The target is a bacterial FAS1 domain-containing protein, possibly one domain of a longer chain; its sequence is: MKAGKFNTLVAALKATGLDTVLAGKGPFTVFAPTDEAFAKIQKDVDALMKDPKKLAEVLKYHVVPAQAMAADVAKMPKAKTVEGKDITLVAKDGKVMVNSANVVMADVACTNGVIHAIDAVLMPGKK
The starting design is a 65-residue minibinder: SEEELEGYSRRELKILLMRLVMFYFALEEMYKRARRSDPFLARILMRQMRRVERNIRAVKRRLAQ

Predicted complex (target, then binder):
Amino acid sequence: MKAGKFNTLVAALKATGLDTVLAGKGPFTVFAPTDEAFAKIQKDVDALMKDPKKLAEVLKYHVVPAQAMAADVAKMPKAKTVEGKDITLVAKDGKVMVNSANVVMADVACTNGVIHAIDAVLMPGKK
Amino acid sequence: SEEELEGYSRRELKILLMRLVMFYFALEEMYKRARRSDPFLARILMRQMRRVERNIRAVKRRLAQ
Repeated sequence: MKAGKFNTLVAALKATGLDTVLAGKGPFTVFAPTDEAFAKIQKDVDALMKDPKKLAEVLKYHVVPAQAMAADVAKMPKAKTVEGKDITLVAKDGKVMVNSANVVMADVACTNGVIHAIDAVLMPGKK
Repeated sequence: SEEELEGYSRRELKILLMRLVMFYFALEEMYKRARRSDPFLARILMRQMRRVERNIRAVKRRLAQ
């Protein structure tokens, strides 16, 4: 029971096969909100679950079709998301921000992409 | 599998669903880029996308209970 419960991020990595092998190319970066970040907007989460088109837009806004390691952020002040709109990337004083969200765990490696844990959910068209 | 989902609360299942869908979109974008130029990678990505779709359906079934 206690030992069988896993972090949802690890479960998602295993379920997608991202923790194993993708042979080759086509890098991506996912800005993955923490469980706490989702909890902060539970009413919005519930509303999005009822609106599949808007949910897809929000989730696509967390995906960038390029490898953006924390070290790359200084050279990349904006990145275009799969949703189509840009996110703003800032690296200052050893910290990385995405729009107004803080990266709380950077460069979570996988074979063909990068995952960054962020402390807030990104919303297209909001600051 | 659905057995692995038994320990998750409804809140955790919703978060897992959103994470699976995010990763699906990452795989889908990689697939779109690979399908013309790298058919071997495209096949791998399609297989992974189908795997993720199955997991998404399993989570949705659990949430409907």

Where does this binder sit? FAS1 domains are often linked to cell adhesion, and this one offers a largely greasy surface. Target residues A12, F38, V45, M49, L55 and L59 are hydrophobic, while D35 and D46 add negative charge. The binder meets them mostly with its second helix. There, I15, L16, M18, M22, F23 and F25 supply hydrophobic contacts, K14 forms a salt bridge with target D46, and R19 forms one with target D35. The third helix adds R51 and N55, whose side chains hydrogen-bond to target backbone. Everything here, structures and outcomes alike, is a likely but unverified prediction from a structural model. The starting design is the first reference, and a variant replaces it only when predicted binding improves.

What happens if two hydrophobic residues of helix 2 change together, L16→Y and F25→Q? In the reference, L16 touches target A12, and F25 lies against target A56, L59 and K60.

Result: the pair is predicted to be strongly damaging, and the reference stays. The model no longer places the binder reliably, so there are no new contacts to read. A likely reason is that polar glutamine is a poor match for a greasy spot, though the two replacements cannot be separated.

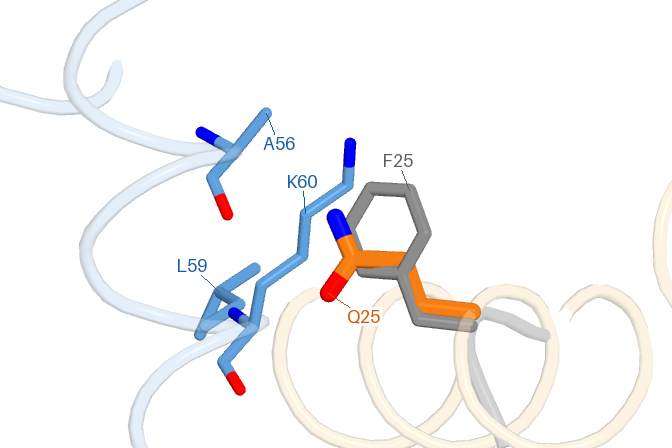
F25→Q laid onto the earlier design's pose, near target A56, L59 and K60, with the old side chain gray, the new one orange and the target blue. Only one of the repeated predictions is pictured each time, with dashes for its possible hydrogen bonds; the text counts only contacts that most of the models share.

Now the upper end of helix 2: does it matter if R11→S and E12→D come together? R11 only grazes target D35, A39 and Q42, and E12 grazes target K5.

Result: the variant is predicted to be tolerated, binding about as well as the reference, which is kept. S11 now just grazes target Q42, and D12 sits near target D35, a like charge. Contacts this light probably have little to lose.

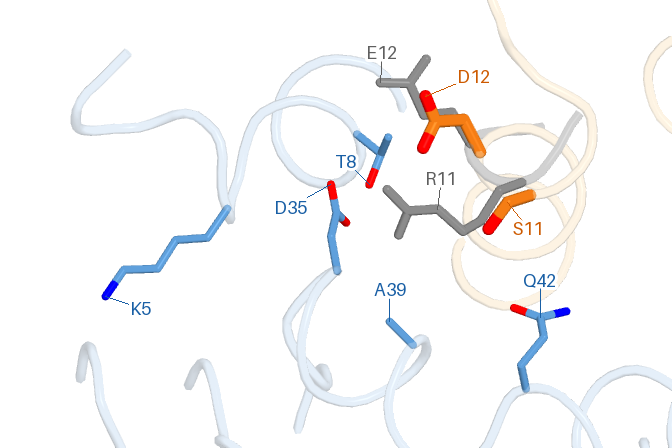
R11→S and E12→D, with target K5, T8, D35, A39 and Q42.

How much can one small trim do? This variant makes a single replacement, L16→V, at the residue that touches target A12.

Result: predicted binding is much weaker, and the reference is unchanged. The model finds no dependable placement for the variant. Valine is hydrophobic too, so the likely problem is size: it is shorter than leucine and may fill the space less well.

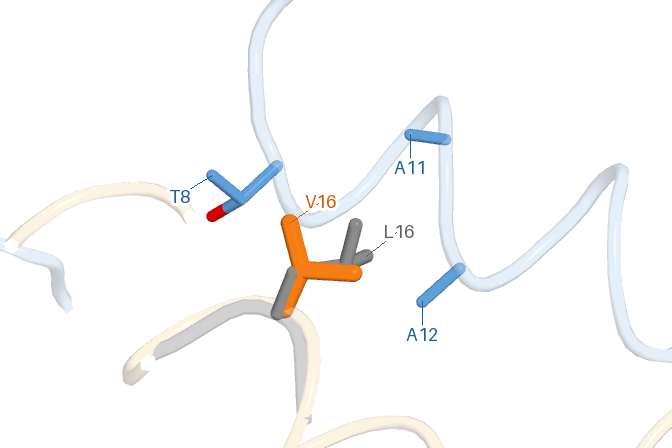
L16→V laid onto the earlier design's pose, beside target T8, A11 and A12.

Next, M22→I is combined with F40→W. M22 reaches target P33, F38, L59 and H62, whereas F40, on helix 3, has no steady contact with the target. Can isoleucine stand in for methionine?

Result: the variant is much less likely to bind, by the model, so it is set aside. Its pose is too uncertain to show what either new residue does. Isoleucine is shorter and branched, which may suit this multi-residue contact less well, but F40→W could also contribute.

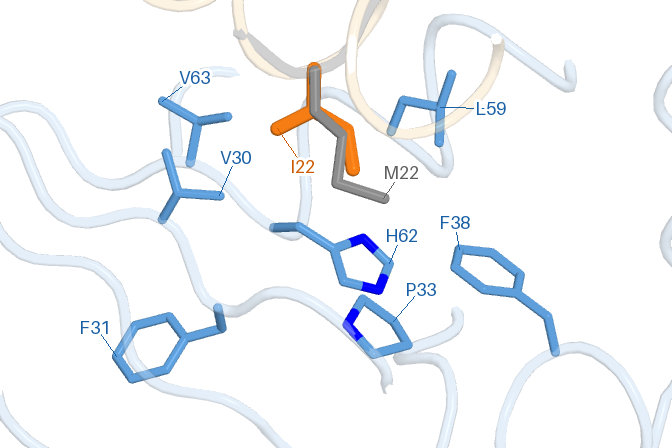
M22→I laid onto the earlier design's pose, among target V30, F31, P33, F38, L59, H62 and V63.

What if side chains shrink at both ends of the helix 2 contact, with I15→V and E29→G? I15 touches target D35 and F38; E29 touches target P65 and V82.

Result: this is predicted to bind far worse, and the reference stands. The model offers no trustworthy new contacts. Both replacements remove side-chain bulk, glycine removing all of it, so lost contact is a reasonable inference, with the shares unknown.

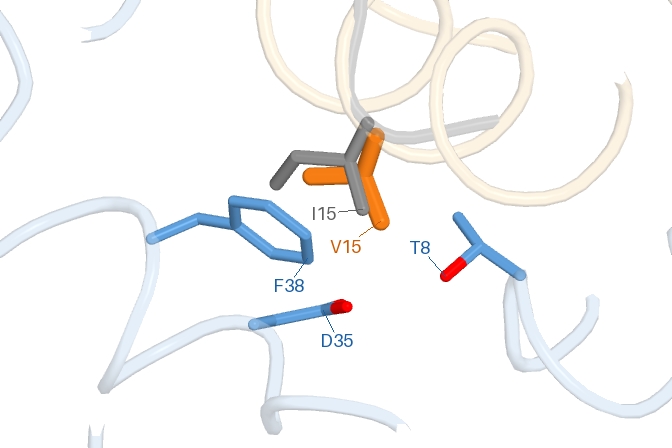
I15→V laid onto the earlier design's pose, near target T8, D35 and F38.

Consider L16→D with E29→L. One puts a charge where leucine touches target A12; the other puts a greasy side chain where glutamate touches target P65 and V82. Which way does the balance fall?

Result: toward a large predicted loss, with the reference retained. Again the binder has no settled position in the model. A charged aspartate is likely to be unwelcome in a hydrophobic contact, though E29→L is not tested apart from it.

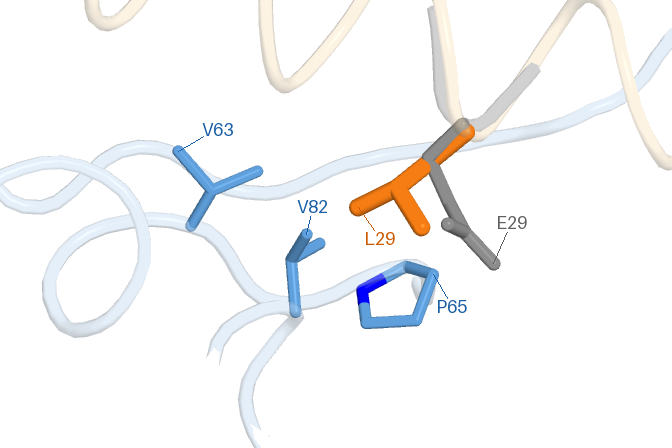
E29→L laid onto the earlier design's pose, near target V63, P65 and V82.

Would a bigger aromatic help at position 25? Here F25→W is paired with G7→A. F25 lies against target A56, L59 and K60, and G7 is in a loop without steady target contact.

Result: by the model, the variant is far less likely to bind, and nothing is carried forward. No reliable contacts can be assigned to it. Tryptophan's extra size may be hard to fit, but G7→A came along and may share the blame.

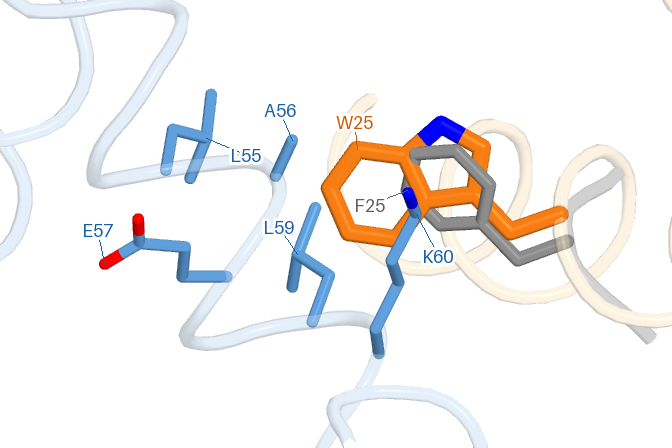
F25→W laid onto the earlier design's pose, with target L55, A56, E57, L59 and K60.

Turning to helix 3, the replacements are Q48→L and R51→N. Q48 lightly touches target T16 and G17, while the R51 side chain hydrogen-bonds to the backbone of target K14 and A15. Are these polar residues expendable?

Result: together, the changes are predicted to be severely damaging, so the reference remains. Where the new side chains would go is unclear in the model. Asparagine is much shorter than arginine and may not reach the same backbone, but Q48→L is not ruled out as a cause.

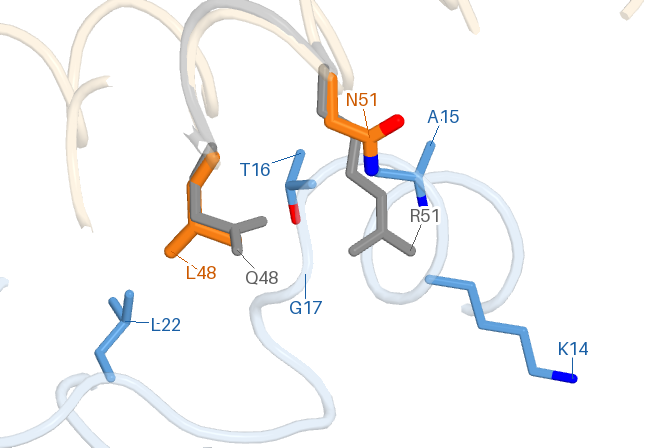
Q48→L and R51→N laid onto the earlier design's pose, by target K14, A15, T16, G17 and L22.

What about residues that do no visible work? E3→S and L41→R alter two positions with no steady target contact, one on helix 1 and one on helix 3.

Result: the variant is predicted to be advantageous, and both replacements enter the new reference. S3 still has no steady contact, while R41 lightly meets target V21, K25 and G26. Arginine's length probably lets it reach this edge, though the two changes are not separated.

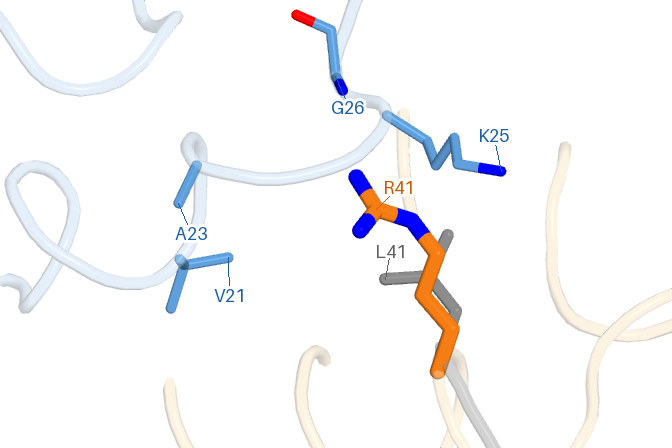
L41→R, with target V21, A23, K25 and G26.

With that reference in place, M18→N is tried alone. M18 touches four hydrophobic target residues: F38, V45, L55 and L59. Will a polar side chain do?

Result: predicted binding falls sharply, and the reference holds. The model cannot settle this variant on the site. Asparagine is both shorter and more polar than methionine, a likely mismatch with such greasy surroundings.

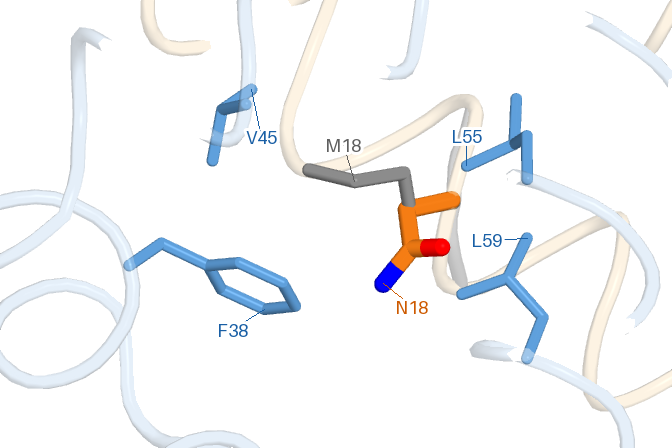
M18→N laid onto the earlier design's pose, among target F38, V45, L55 and L59.

Could histidine replace glutamine on helix 3? The single replacement is Q48→H; in the current reference, Q48 touches target V21.

Result: the model sees no real difference, so the replacement is tolerated but not carried forward. H48 keeps the contact with target V21 and adds a side-chain hydrogen bond to the backbone of target T16. I15 and L16 also gain contacts with target T8, and L16 with target A11. Why these additions bring no predicted gain is not clear from the contacts.

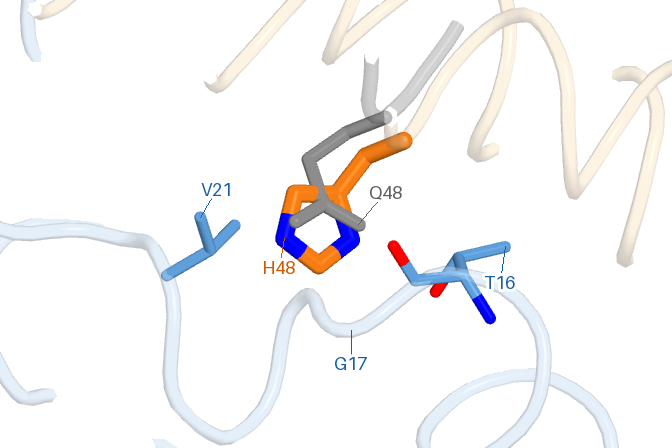
Q48→H, with target T16, G17 and V21.

If L16 suffers from being shortened, what does lengthening do elsewhere? V21→L changes the binder residue that touches target L59.

Result: this one is predicted to bind better, and L21 joins the reference. It touches the same target L59. Leucine is larger than valine and just as greasy, so fuller hydrophobic contact is the likely reason.

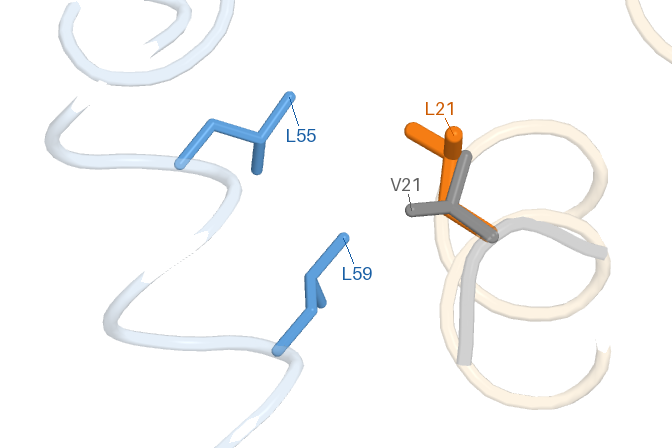
V21→L, with target L55 and L59.

Next, one aromatic leaves and another arrives: Y8→A and I44→W. Y8 barely meets target A11, and I44 touches target A23.

Result: predicted binding is weaker, and the reference is kept. A8 has no steady contact, W44 shifts to target V21, and R41 gains a contact with target K25. Tryptophan's bulk may disturb the fit, but the loss of Y8 could matter as well.

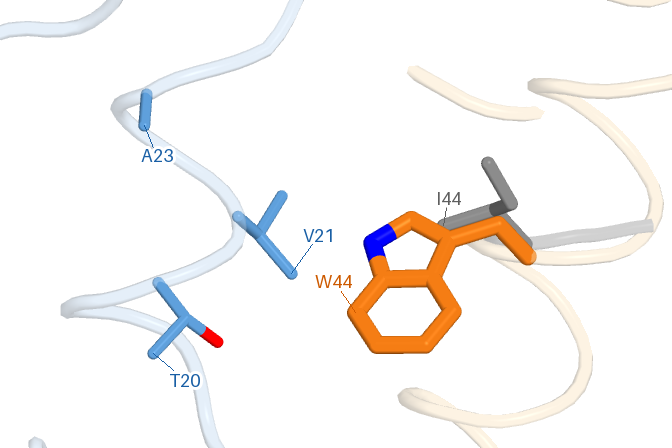
I44→W, with target T20, V21 and A23.

Does position 21 want something larger still? L21→F is joined by A26→S. L21 touches target L59, and A26 touches target F28.

Result: the pair is predicted to be highly damaging and is dropped. Yet F21 touches target L55 as well as L59, S26 still meets target F28, and N55 gains a hydrogen bond to the backbone of target A15. Only the contact of M22 with target V30 is lost. The contacts do not explain so large a drop.

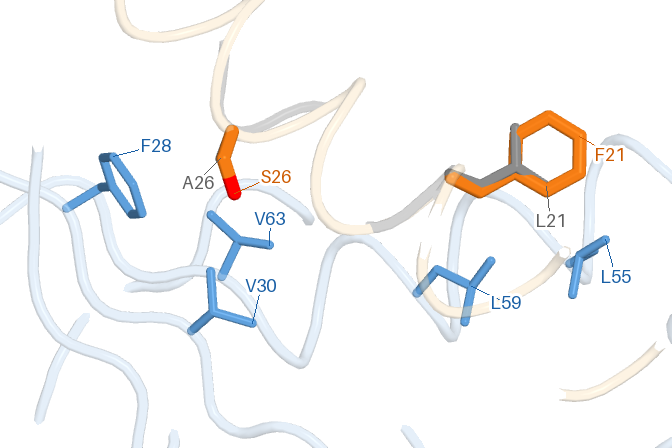
L21→F and A26→S, with target F28, V30, L55, L59 and V63.

Back to position 18, now with an aromatic: M18→Y, alone. The methionine touches target F38, V45, L55 and L59.

Result: the model expects weaker binding, so M18 stays. Y18 keeps target F38, V45 and L55, and gains M49 but loses L59. Tyrosine is rigid and carries a polar hydroxyl, which may suit this hydrophobic pocket less well than methionine.

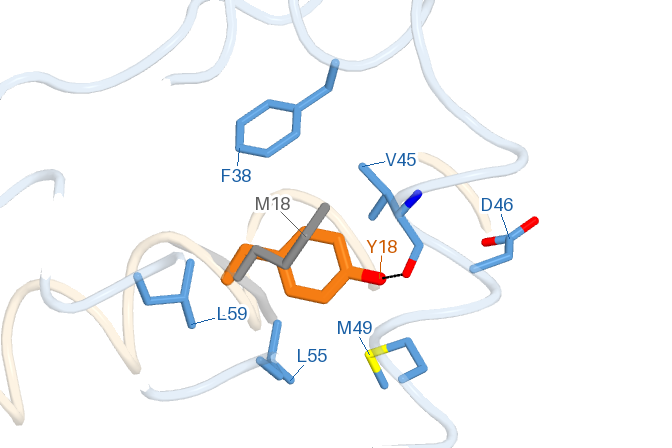
M18→Y, with target F38, V45, D46, M49, L55 and L59.

Can L16→I and F25→W work as a pair? L16 touches target A12, and F25 touches target A56, L59 and K60.

Result: they are predicted to bind worse, and the reference is unchanged. W25 keeps all three of its target partners, but I16 trades target A12 for T8 and A11, and M22 loses target P33. The branched shape of isoleucine may fit less well here, though tryptophan's part is unresolved.

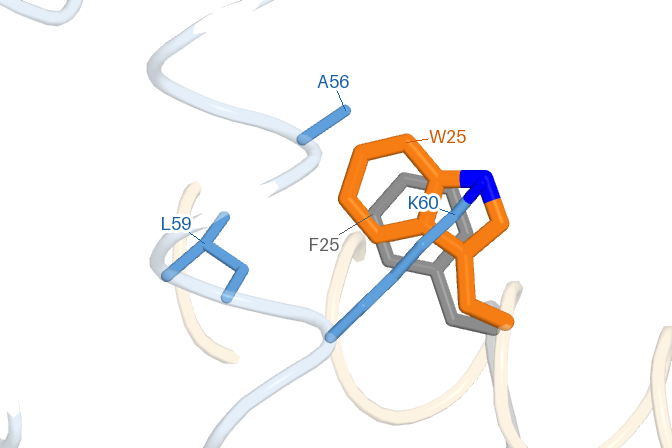
F25→W, with target A56, L59 and K60.

What if a charge is reversed? K14→D comes with R11→M. K14 forms a salt bridge with target D46 and touches target M49; R11 only grazes target Q42.

Result: the variant is far less likely to bind, by the model, and is not adopted. Its position on the target is too uncertain to read. Aspartate would put negative charge near target D46, so repulsion is a likely contributor, with R11→M not excluded.

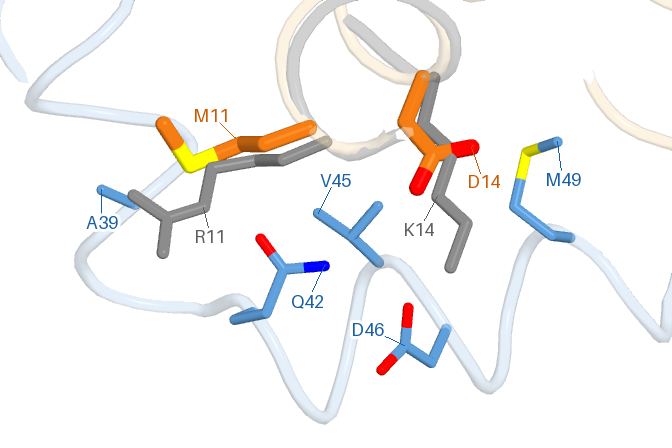
K14→D and R11→M laid onto the earlier design's pose, near target A39, Q42, V45, D46 and M49.

Now Q48→H returns, this time with V52→A. Q48 touches target V21, and V52 has no steady contact. Does the company change the answer?

Result: predicted binding is stronger, and both replacements enter the reference. H48 hydrogen-bonds to the backbone of target T16 and touches G17 and V21, while A52 now touches target T16. Since Q48→H alone made no real difference, the gain probably needs V52→A, whose smaller side chain may allow a closer fit.

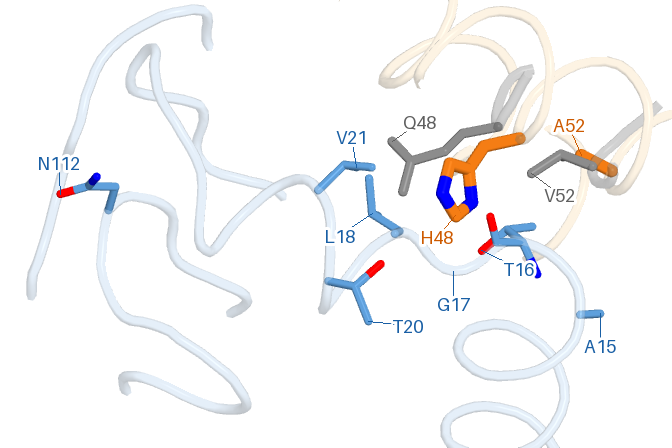
Q48→H and V52→A, with target A15, T16, G17, L18, T20, V21 and N112.

Finally, G7→Q and L45→M are made together. G7 has no steady target contact, and L45 touches target V21. Is methionine an even swap for leucine?

Result: the variant is predicted to be damaging, and the reference stays. M45 still touches target V21, and L27 now does too, but R41 loses its side-chain hydrogen bonds to the backbone of target V21 and K25. That loss may account for the drop, though which replacement causes it is unknown.

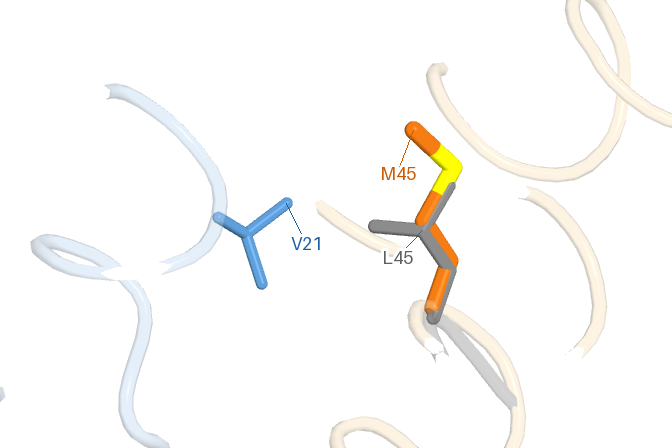
L45→M, with target V21.

The overall best design therefore carries E3→S, V21→L, L41→R, Q48→H and V52→A, and is predicted to bind far better than the start: SESELEGYSRRELKILLMRLLMFYFALEEMYKRARRSDPFRARILMRHMRRAERNIRAVKRRLAQ

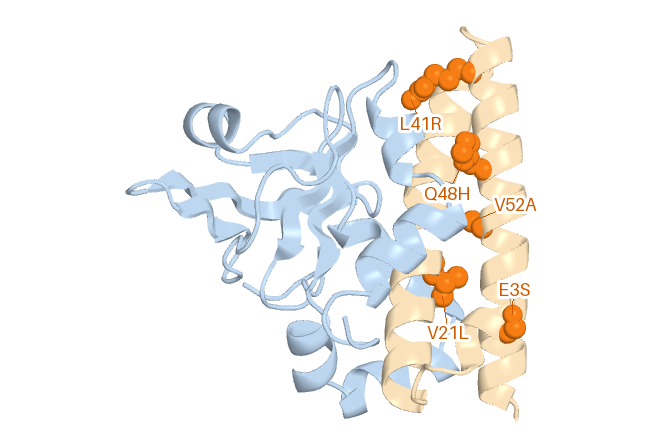
The whole final complex, with the target pale blue, the binder pale orange and the side chains that differ from the start shown as orange spheres.

What does this target want from a binder? The predictions favor a helix with a well-fitted hydrophobic face. Position 16 is best as leucine: valine alone is strongly damaging, and variants containing tyrosine, aspartate or isoleucine there also fare worse. Position 18 favors methionine over both asparagine and tyrosine, each tested alone. Position 21 gains from leucine over valine, while phenylalanine fails only in company with A26→S. Phenylalanine at 25 looks preferable to glutamine or tryptophan, and I15 and M22 look worth keeping, but these hints come from paired changes.

Around that greasy core, charge should complement the target. K14 faces target D46 and R19 faces target D35, so positive side chains make sense at both places, although R19 is never tested. On helix 3, long or polar side chains that reach target backbone seem useful: R41, H48, R51 and N55, with a small alanine at 52 beside H48. The support for R41 and R51 comes from paired changes, and N55 is untested.

What is best avoided? The predictions speak against shortening or adding polarity at the core hydrophobic positions, and they caution against placing negative charge near target D46. They also warn against assuming that bigger is better, or that more contacts mean stronger binding: F21 gains a contact in a variant that is predicted to do much worse.